# Reading a nanobody interface, mutation by mutation

The target is an MgtE magnesium transporter intracellular domain-containing protein from the Parcubacteria group, possibly a single domain of it.

Target sequence: MSKQILADLIKEKLGIADLSVEEQEKILLRLEEQILRRATLDILESLPAGEKAELEAIISASDDETIVRFLREKLGVNLDEVMTKTANEHLADLTNSD

Starting nanobody: QVQLVETGGGLVQAGGSLRLSCVASGGISSNYAMGWFRQAPGKERDFVAGIALSSGSTYYQDSVKGRFTISRDNAKNTVYLQMNSLKPEDTAVYYCKAKRSLFPGSGSSPAVWGRGTLVTVSS

Structure prediction before any mutation:
Amino acid sequence: MSKQILADLIKEKLGIADLSVEEQEKILLRLEEQILRRATLDILESLPAGEKAELEAIISASDDETIVRFLREKLGVNLDEVMTKTANEHLADLTNSD
Amino acid sequence: QVQLVETGGGLVQAGGSLRLSCVASGGISSNYAMGWFRQAPGKERDFVAGIALSSGSTYYQDSVKGRFTISRDNAKNTVYLQMNSLKPEDTAVYYCKAKRSLFPGSGSSPAVWGRGTLVTVSS
Repeated sequence: MSKQILADLIKEKLGIADLSVEEQEKILLRLEEQILRRATLDILESLPAGEKAELEAIISASDDETIVRFLREKLGVNLDEVMTKTANEHLADLTNSD
Repeated sequence: QVQLVETGGGLVQAGGSLRLSCVASGGISSNYAMGWFRQAPGKERDFVAGIALSSGSTYYQDSVKGRFTISRDNAKNTVYLQMNSLKPEDTAVYYCKAKRSLFPGSGSSPAVWGRGTLVTVSS
């Protein structure tokens, strides 16, 4: 997922376009960090212990390209899909009274 | 936002020991992994040792197993590399690295690097 797509989703769901550019940027940075942290924890929790251990070793030893490839090819994890799902869930939690 | 500062490098004779320290200004508990890499003159930066902060598991390049030990002190926000039985081929600039996210290209960098500390092992 591109940075702009996530930012656009946040702006749309939270309706912050009327705020100043500075206020929007602060909100976007904070929410992106929260969403990324939540998505990372969800991936780690979804993995069996053996696959989690493999991922931890790769994280410790590898660059981002290698980590992304390992997630996709060995674990079947698509970071863009996880990011999109997590962003929608997180934003719904912030605005949802269902 | 996290800044990493390495200390402890220097000149040491073969067979000697050094302990490198990496202090993380944002604390180490916010990272998923931290580690040490090194770059010798004319070579690419290579992995040395890593620690997964969620589990405490440690990982080592084969050439340093049994000689180097990575550890952490959460209270001091520091990761250490104890280097024993140093050899001339261990001569390099040693860099500390922190992984804060699995995701590249956000407002937070997925990896943060220190400035490095020079280790010189004379024969």

The starting design has no reliably modelled position on the target. Every structure and binding effect here is predicted, and none is measured. Numbering runs sequentially along each chain, without an antibody scheme. Mutations are always in the binder, and each candidate is built on and compared with the incumbent, the best design so far.

## 1. L102S/F103L/S108K

These CDR3 residues have no known partners yet. Claim: this candidate and the incumbent are predicted to bind about equally. True or false?

Result: False; it is predicted to bind worse, and the start stays. Neither design docks convincingly, so contacts cannot explain the difference.

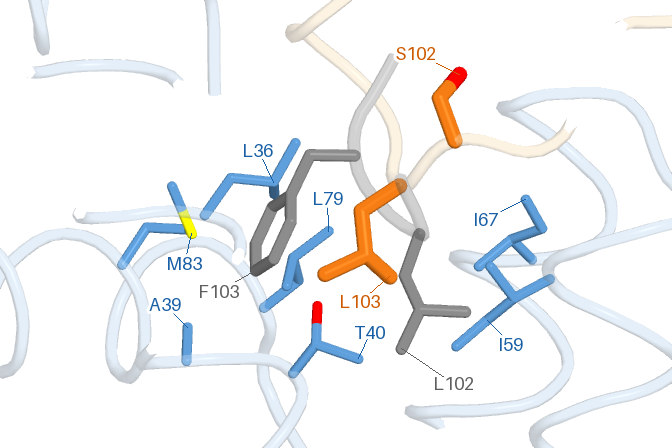
L102S and F103L near target L36, T40 and I59, with old side chains gray, new ones orange and target residues blue. These views use one predicted model apiece and draw its polar contacts as dashes; the text counts only contacts that most of the models share.

## 2. Y59Q

This CDR2 tyrosine also has no assignable contacts. Is the mutation predicted to be affinity-enhancing, affinity-reducing or neutral?

Result: Affinity-enhancing, and it becomes the incumbent. A defined pose emerges, with Q59 resting against target A57. A slimmer, flexible side chain may fit beside this helix better than a ring.

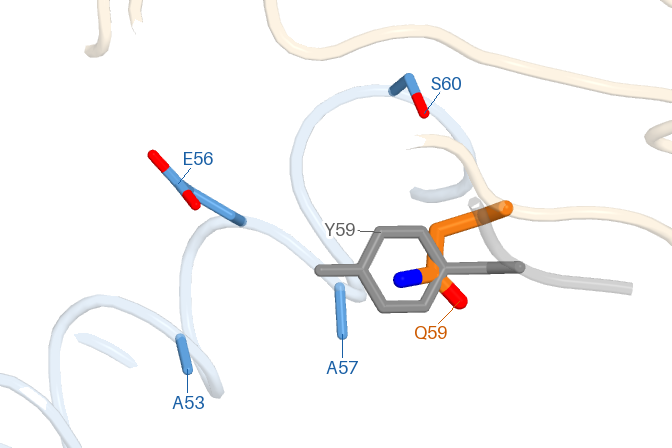
Y59Q beside target E56, A57 and S60.

## 3. Q59E/S109R

Binder Q59 meets target A57, while S109 in CDR3 has no lasting partner. Where does this candidate land relative to the incumbent in predicted binding?

Result: Far below, and it is dropped. The pose becomes uncertain, and the two new charges cannot be judged separately.

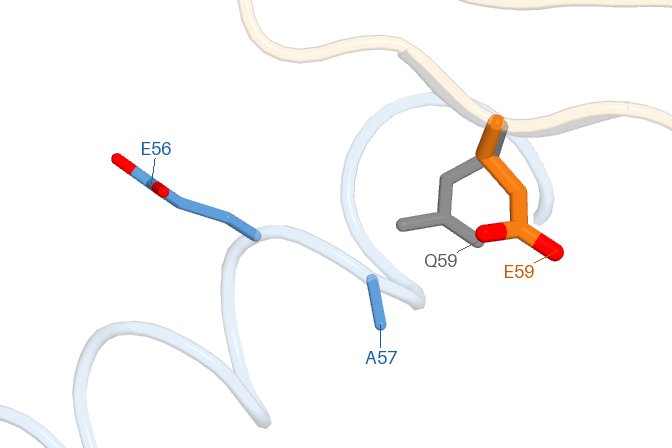
Q59E, laid onto the earlier pose, near target E56 and A57.

## 4. Y32F/G50A/S109T

In CDR1, Y32 lies against target T40, L41 and L44. Binder G50 grazes target S60, and S109 is free. Could you say whether the candidate is predicted to attach better?

Result: No, far less well, so the incumbent stays. No reliable pose remains. A methyl group at binder position 50 might crowd the interface, but it is not tested alone.

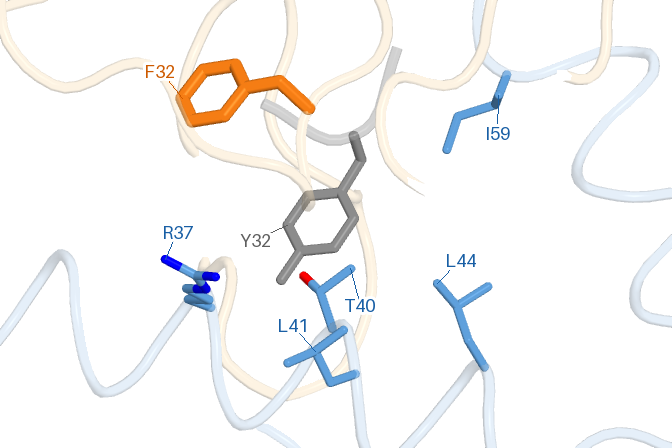
Y32F, laid onto the earlier pose, near target T40, L41 and L44.

## 5. S55I/L102Y/P104T

Binder S55 hydrogen-bonds to target E56, and P104 touches target D64 and V68. Binder L102 nestles among target T40, I43, L55, I59 and L71, its backbone bonding to T40. Do these mutations leave predicted binding intact?

Result: No, they impair it severely and are discarded. Docking becomes unreliable, plausibly because a hydrogen-bonding hydroxyl is gone and a bulky, polar ring enters a greasy pocket.

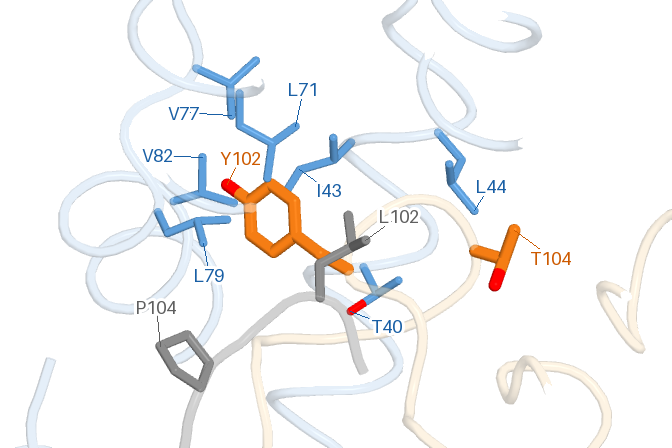
L102Y and P104T, laid onto the earlier pose, near target T40, I43, L71 and L79.

## 6. K97I/R100K

In CDR3, K97 hydrogen-bonds to the backbone of target S62, and R100 forms a salt bridge with target E33. Statement: these mutations would impair predicted recognition. True?

Result: True, and heavily; the pose dissolves and the incumbent stays. Isoleucine's side chain cannot donate a hydrogen bond, and lysine keeps arginine's charge but not its reach. Either could matter.

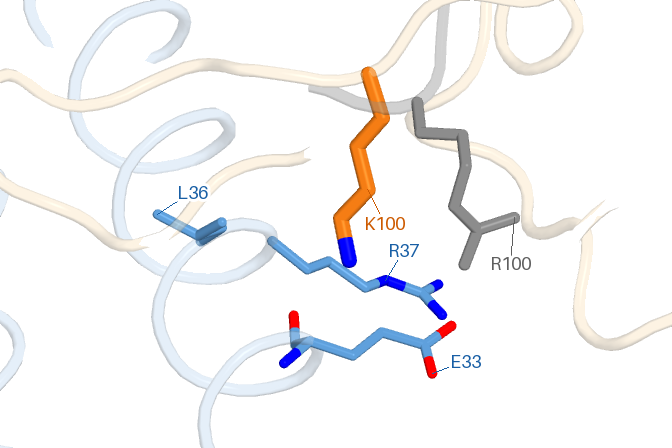
R100K, laid onto the earlier pose, near target E33, L36 and R37.

## 7. A33T/Q59F

Binder A33 sits against target I59 and S60, and Q59 against target A57. Claim: candidate and incumbent are predicted to bind about equally. True or false?

Result: False; it is predicted to bind far worse, lacks a settled pose and is dropped. Threonine may crowd the alanine's site, or phenylalanine may repeat the original tyrosine's apparent misfit.

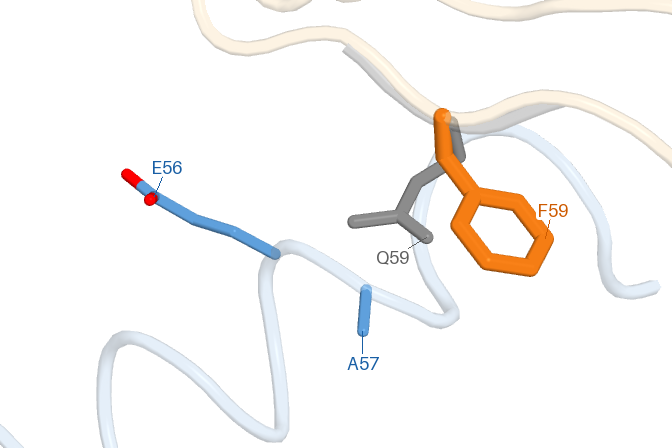
Q59F, laid onto the earlier pose, near target E56 and A57.

## 8. L102F

Binder L102 occupies the pocket lined by target T40, I43, L55, I59 and L71. Is phenylalanine here predicted to enhance affinity, reduce it or be neutral?

Result: It reduces predicted affinity greatly, and leucine stays. This one mutation unsettles the whole pose. Both residues are hydrophobic, so the pocket probably selects for size and shape.

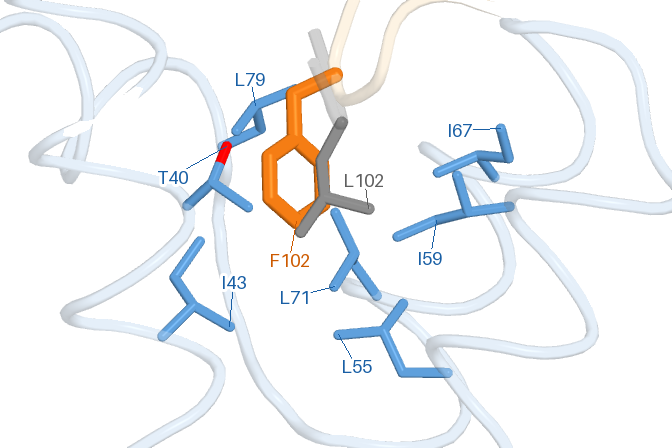
L102F among target T40, I43, L55, I59 and L71.

## 9. G50A/S55D/L102F

Binder G50 skims target S60, S55 bonds to target E56, and L102 fills its pocket. Where does this combination land in predicted binding?

Result: Far below the incumbent, with no dependable pose, and it is discarded. L102F alone could account for that, although aspartate beside target E56 may add repulsion.

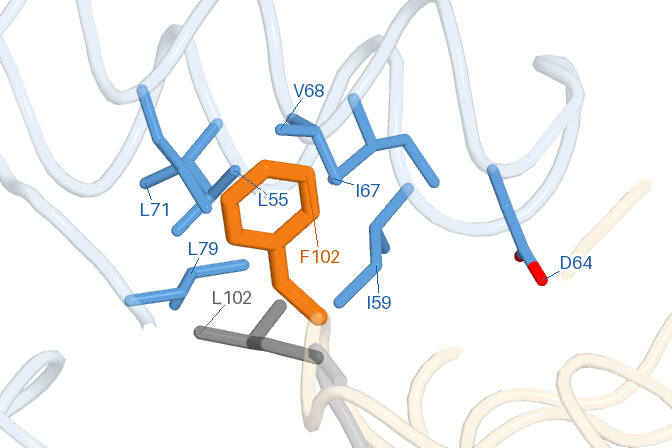
L102F, laid onto the earlier pose, near target L55, I59, I67 and L71.

## 10. Y32L/G50I/P104I

Binder Y32 covers target T40, L41 and L44, G50 brushes target S60, and P104 meets target D64 and V68. Could you say whether predicted attachment improves?

Result: No, it is far weaker, and the incumbent stays. The candidate has no trustworthy placement. Enlarging G50 is again a suspect, but so are losing an aromatic ring and losing proline's constraint on the loop.

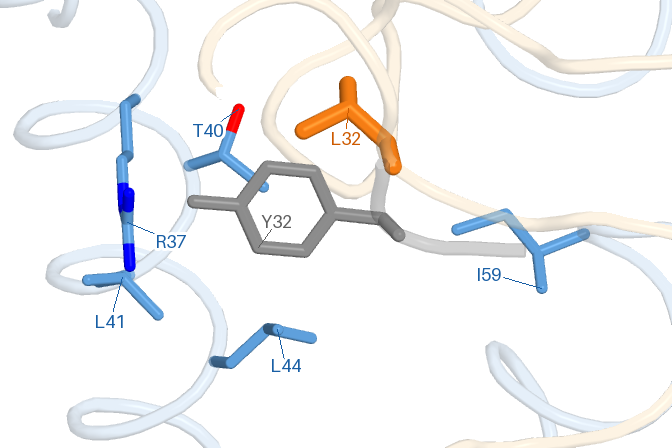
Y32L, laid onto the earlier pose, near target T40, L41 and L44.

## 11. Y32F/S109R/P110S

Binder Y32 contacts target T40, L41 and L44, S109 has no regular partner, and P110 only grazes target D64. Is predicted binding left intact?

Result: Yes, and it improves, giving a new incumbent. F32 keeps the same neighbours, so the hydroxyl seems dispensable. S110 hydrogen-bonds to target D64, and R109 forms a salt bridge with target E32, though it also touches the like-charged K3. The new polar links may explain the gain. Y32F and S109R each appeared in a losing candidate, so a group's outcome need not describe its members.

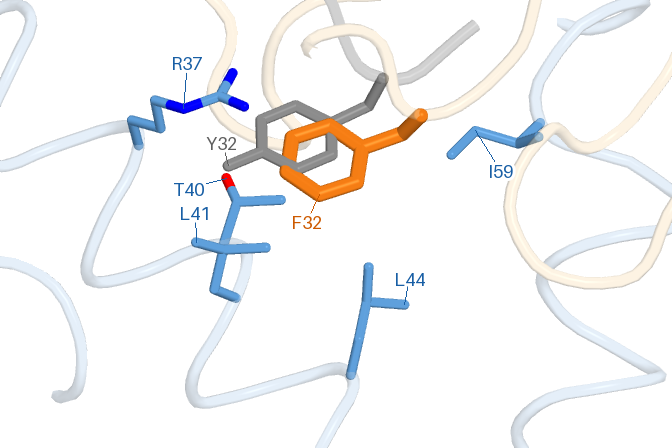
Y32F against target T40, L41 and L44.

## 12. A52L/S54N/S106M

In CDR2, A52 touches target E56 and S54 hydrogen-bonds to it. In CDR3, S106 brushes target K3. Statement: these mutations would impair predicted recognition. True?

Result: True, so they are dropped. L52 additionally reaches target I59, and M106 spreads over target M1, S2, K3 and L36. However, N54 gives up the E56 bond and merely skims target L41 and L44. Binder S110 also loses target D64, and L102 loses target L55. The added packing apparently cannot repay these losses.

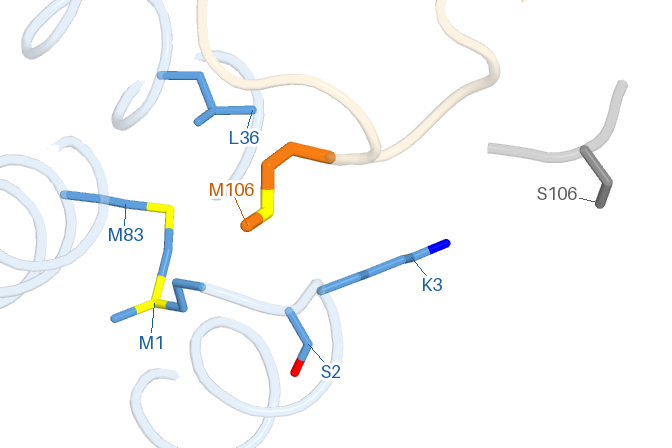
S106M near target M1, S2, K3 and L36, with the old binder laid onto the new pose.

## 13. L102M/F103V

Binder L102 holds its pocket, and F103 lies against target L36, A39, I43, L79 and M83. Claim: the candidate is predicted to bind about as well as the incumbent. True or false?

Result: False; it is predicted to bind far worse and is set aside. No clear pose survives. Valine probably underfills the ring's space, and methionine may not reproduce leucine's branched fit.

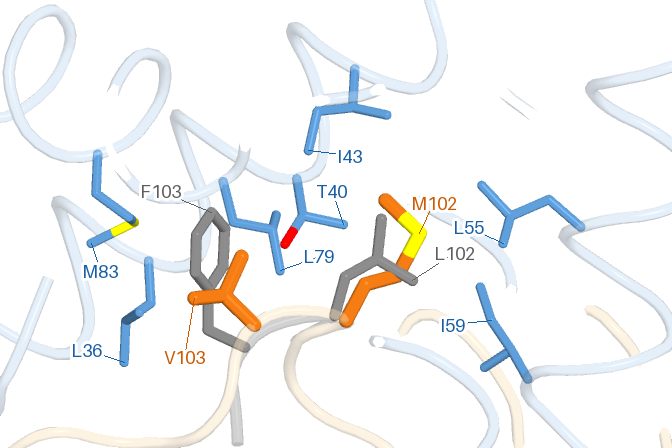
L102M and F103V among target L36, I43, L55, I59 and M83.

## 14. P104G/R109Y

Binder P104 touches target D64 and V68, while R109 pairs with target E32 and lies against K3. Is the predicted effect affinity-enhancing, affinity-reducing or neutral?

Result: Affinity-reducing; the incumbent stays. The backbones of binder G104 and G105 bond to target D64, and S101 gains target L36. Y109 contacts target K3 and L29 and hydrogen-bonds to E32. A floppier loop or the missing salt bridge may outweigh these gains.

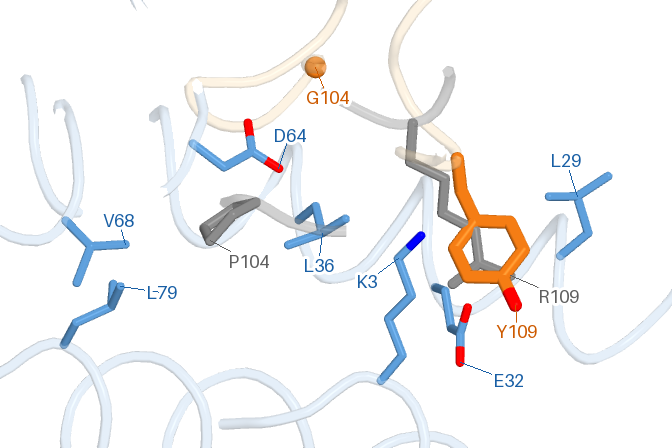
P104G and R109Y near target K3, L29, E32, D64 and V68.

## 15. S30D/L53F

The backbone of S30 in CDR1 bonds to target R37, and L53 in CDR2 has no consistent partner. Where does this candidate land in predicted binding?

Result: Above the incumbent, which it replaces. D30 only brushes target R37 and F53 remains free, so their contacts do not explain the gain. The loops may settle differently: binder S54 gains a bond to target K52, G105 bonds to target D64 and S101 meets target L36, while F103 leaves target I43.

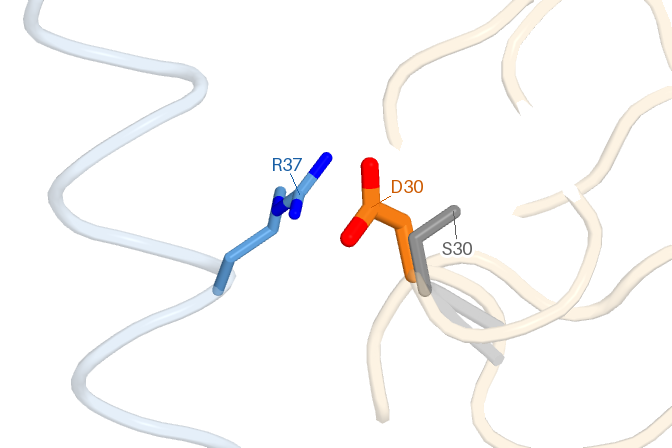
S30D beside target R37.

## 16. F32H

Binder F32 rests on target T40, L41 and L44. Could you say whether histidine is predicted to attach better?

Result: No, less well, so phenylalanine stays. H32 touches the same residues, but a smaller, more polar ring probably suits this leucine-rich patch less. Elsewhere, binder F37 gains target A61 and F103 regains target I43, while R109 slips off target K3 and L36.

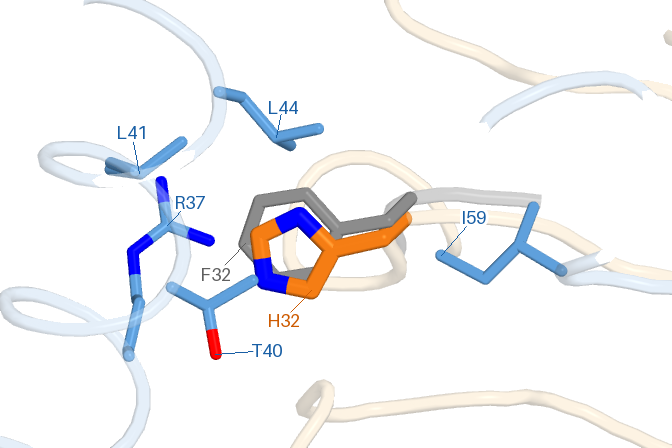
F32H against target T40, L41 and L44.

## 17. S54Y/S101D/G105Q

Binder S54 bonds to target K52 and E56, S101 touches target L36, and the G105 backbone bonds to target D64. Do the mutations leave predicted binding intact?

Result: No, they impair it and are dropped. Y54 keeps target K52 but loses E56, and D101 holds a charge against hydrophobic target L36. Q105 exchanges its D64 bond for glancing contacts. Binder F32 also shifts from target L41 toward I59, and A33 leaves target S60. The lost hydrogen bonds are a plausible cause.

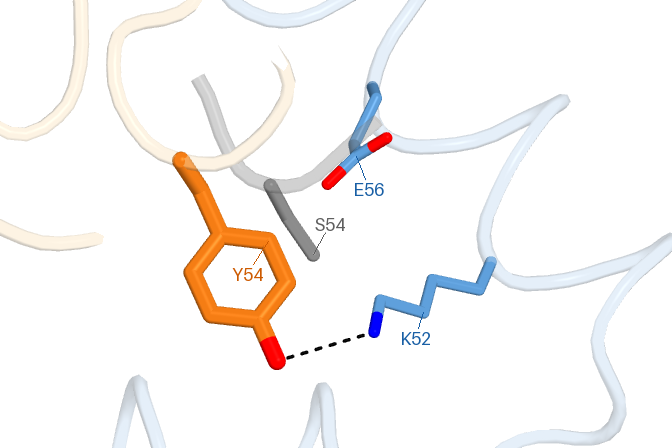
S54Y beside target K52 and E56.

## 18. S57G/Q59E/S101F

Binder S57 grazes target E56, Q59 meets target A57, and S101 touches target L36. Statement: these mutations would impair predicted recognition. True?

Result: Not true; predicted recognition improves, and the candidate becomes the incumbent. F101 spreads across target E33, L36 and R37, E59 keeps target A57, and G57 makes no lasting contact. Binder F37, K97 and S106 gain target A61, S62 and K3 respectively, while F103, P104 and G105 lose target A39, V68 and D64. The ring's broader coverage is a likely contributor, though it is not isolated.

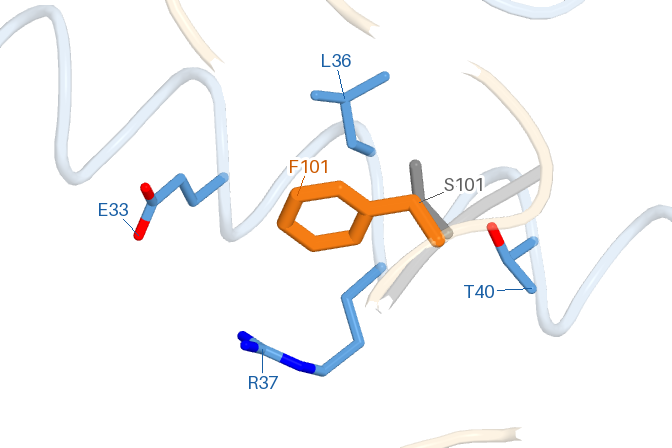
S101F against target E33, L36, R37 and T40.

## What this target wants

The best design is candidate 18, which carries S30D/Y32F/L53F/S57G/Y59E/S101F/S109R/P110S. It is predicted to bind far better than the start, with a confidently modelled interface on a mostly helical site.

Final sequence: QVQLVETGGGLVQAGGSLRLSCVASGGISDNFAMGWFRQAPGKERDFVAGIAFSSGGTEYQDSVKGRFTISRDNAKNTVYLQMNSLKPEDTAVYYCKAKRFLFPGSGSRSAVWGRGTLVTVSS

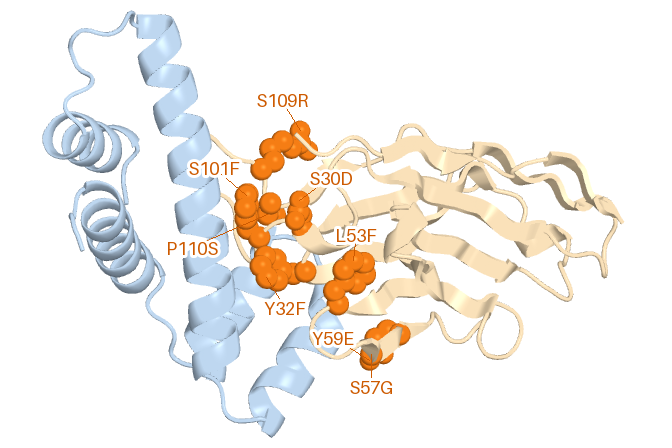
The final complex, with the target pale blue, the binder pale orange and side chains that differ from the start as orange spheres.

The predictions favor a hydrophobic centre of particular shape. Binder L102 fits among target T40, I43, L55 and I59, and every candidate replacing it loses. Phenylalanines surround it: F103 on target L36, L79 and M83, F101 on target E33, L36 and R37, and F32 on target R37, T40, L41 and L44. Framework F37 and F47 add contact with target A61.

Around this centre, they favor polar side chains matched to partners. Binder S54 and S55 bond to target E56, K97 to the target S62 backbone, and R100 to target E33. Binder K99 and S110 engage target D64, and residues 106 to 108 bond to target E32. Binder position 59 accepts glutamine or glutamate.

The clearest things to avoid are an aromatic ring at binder position 102 or 59 and histidine at 32. On weaker evidence from combined mutations, the predictions also favor keeping binder A33, G50 and S54 small, retaining P104, and not trading hydrogen bonds for extra bulk.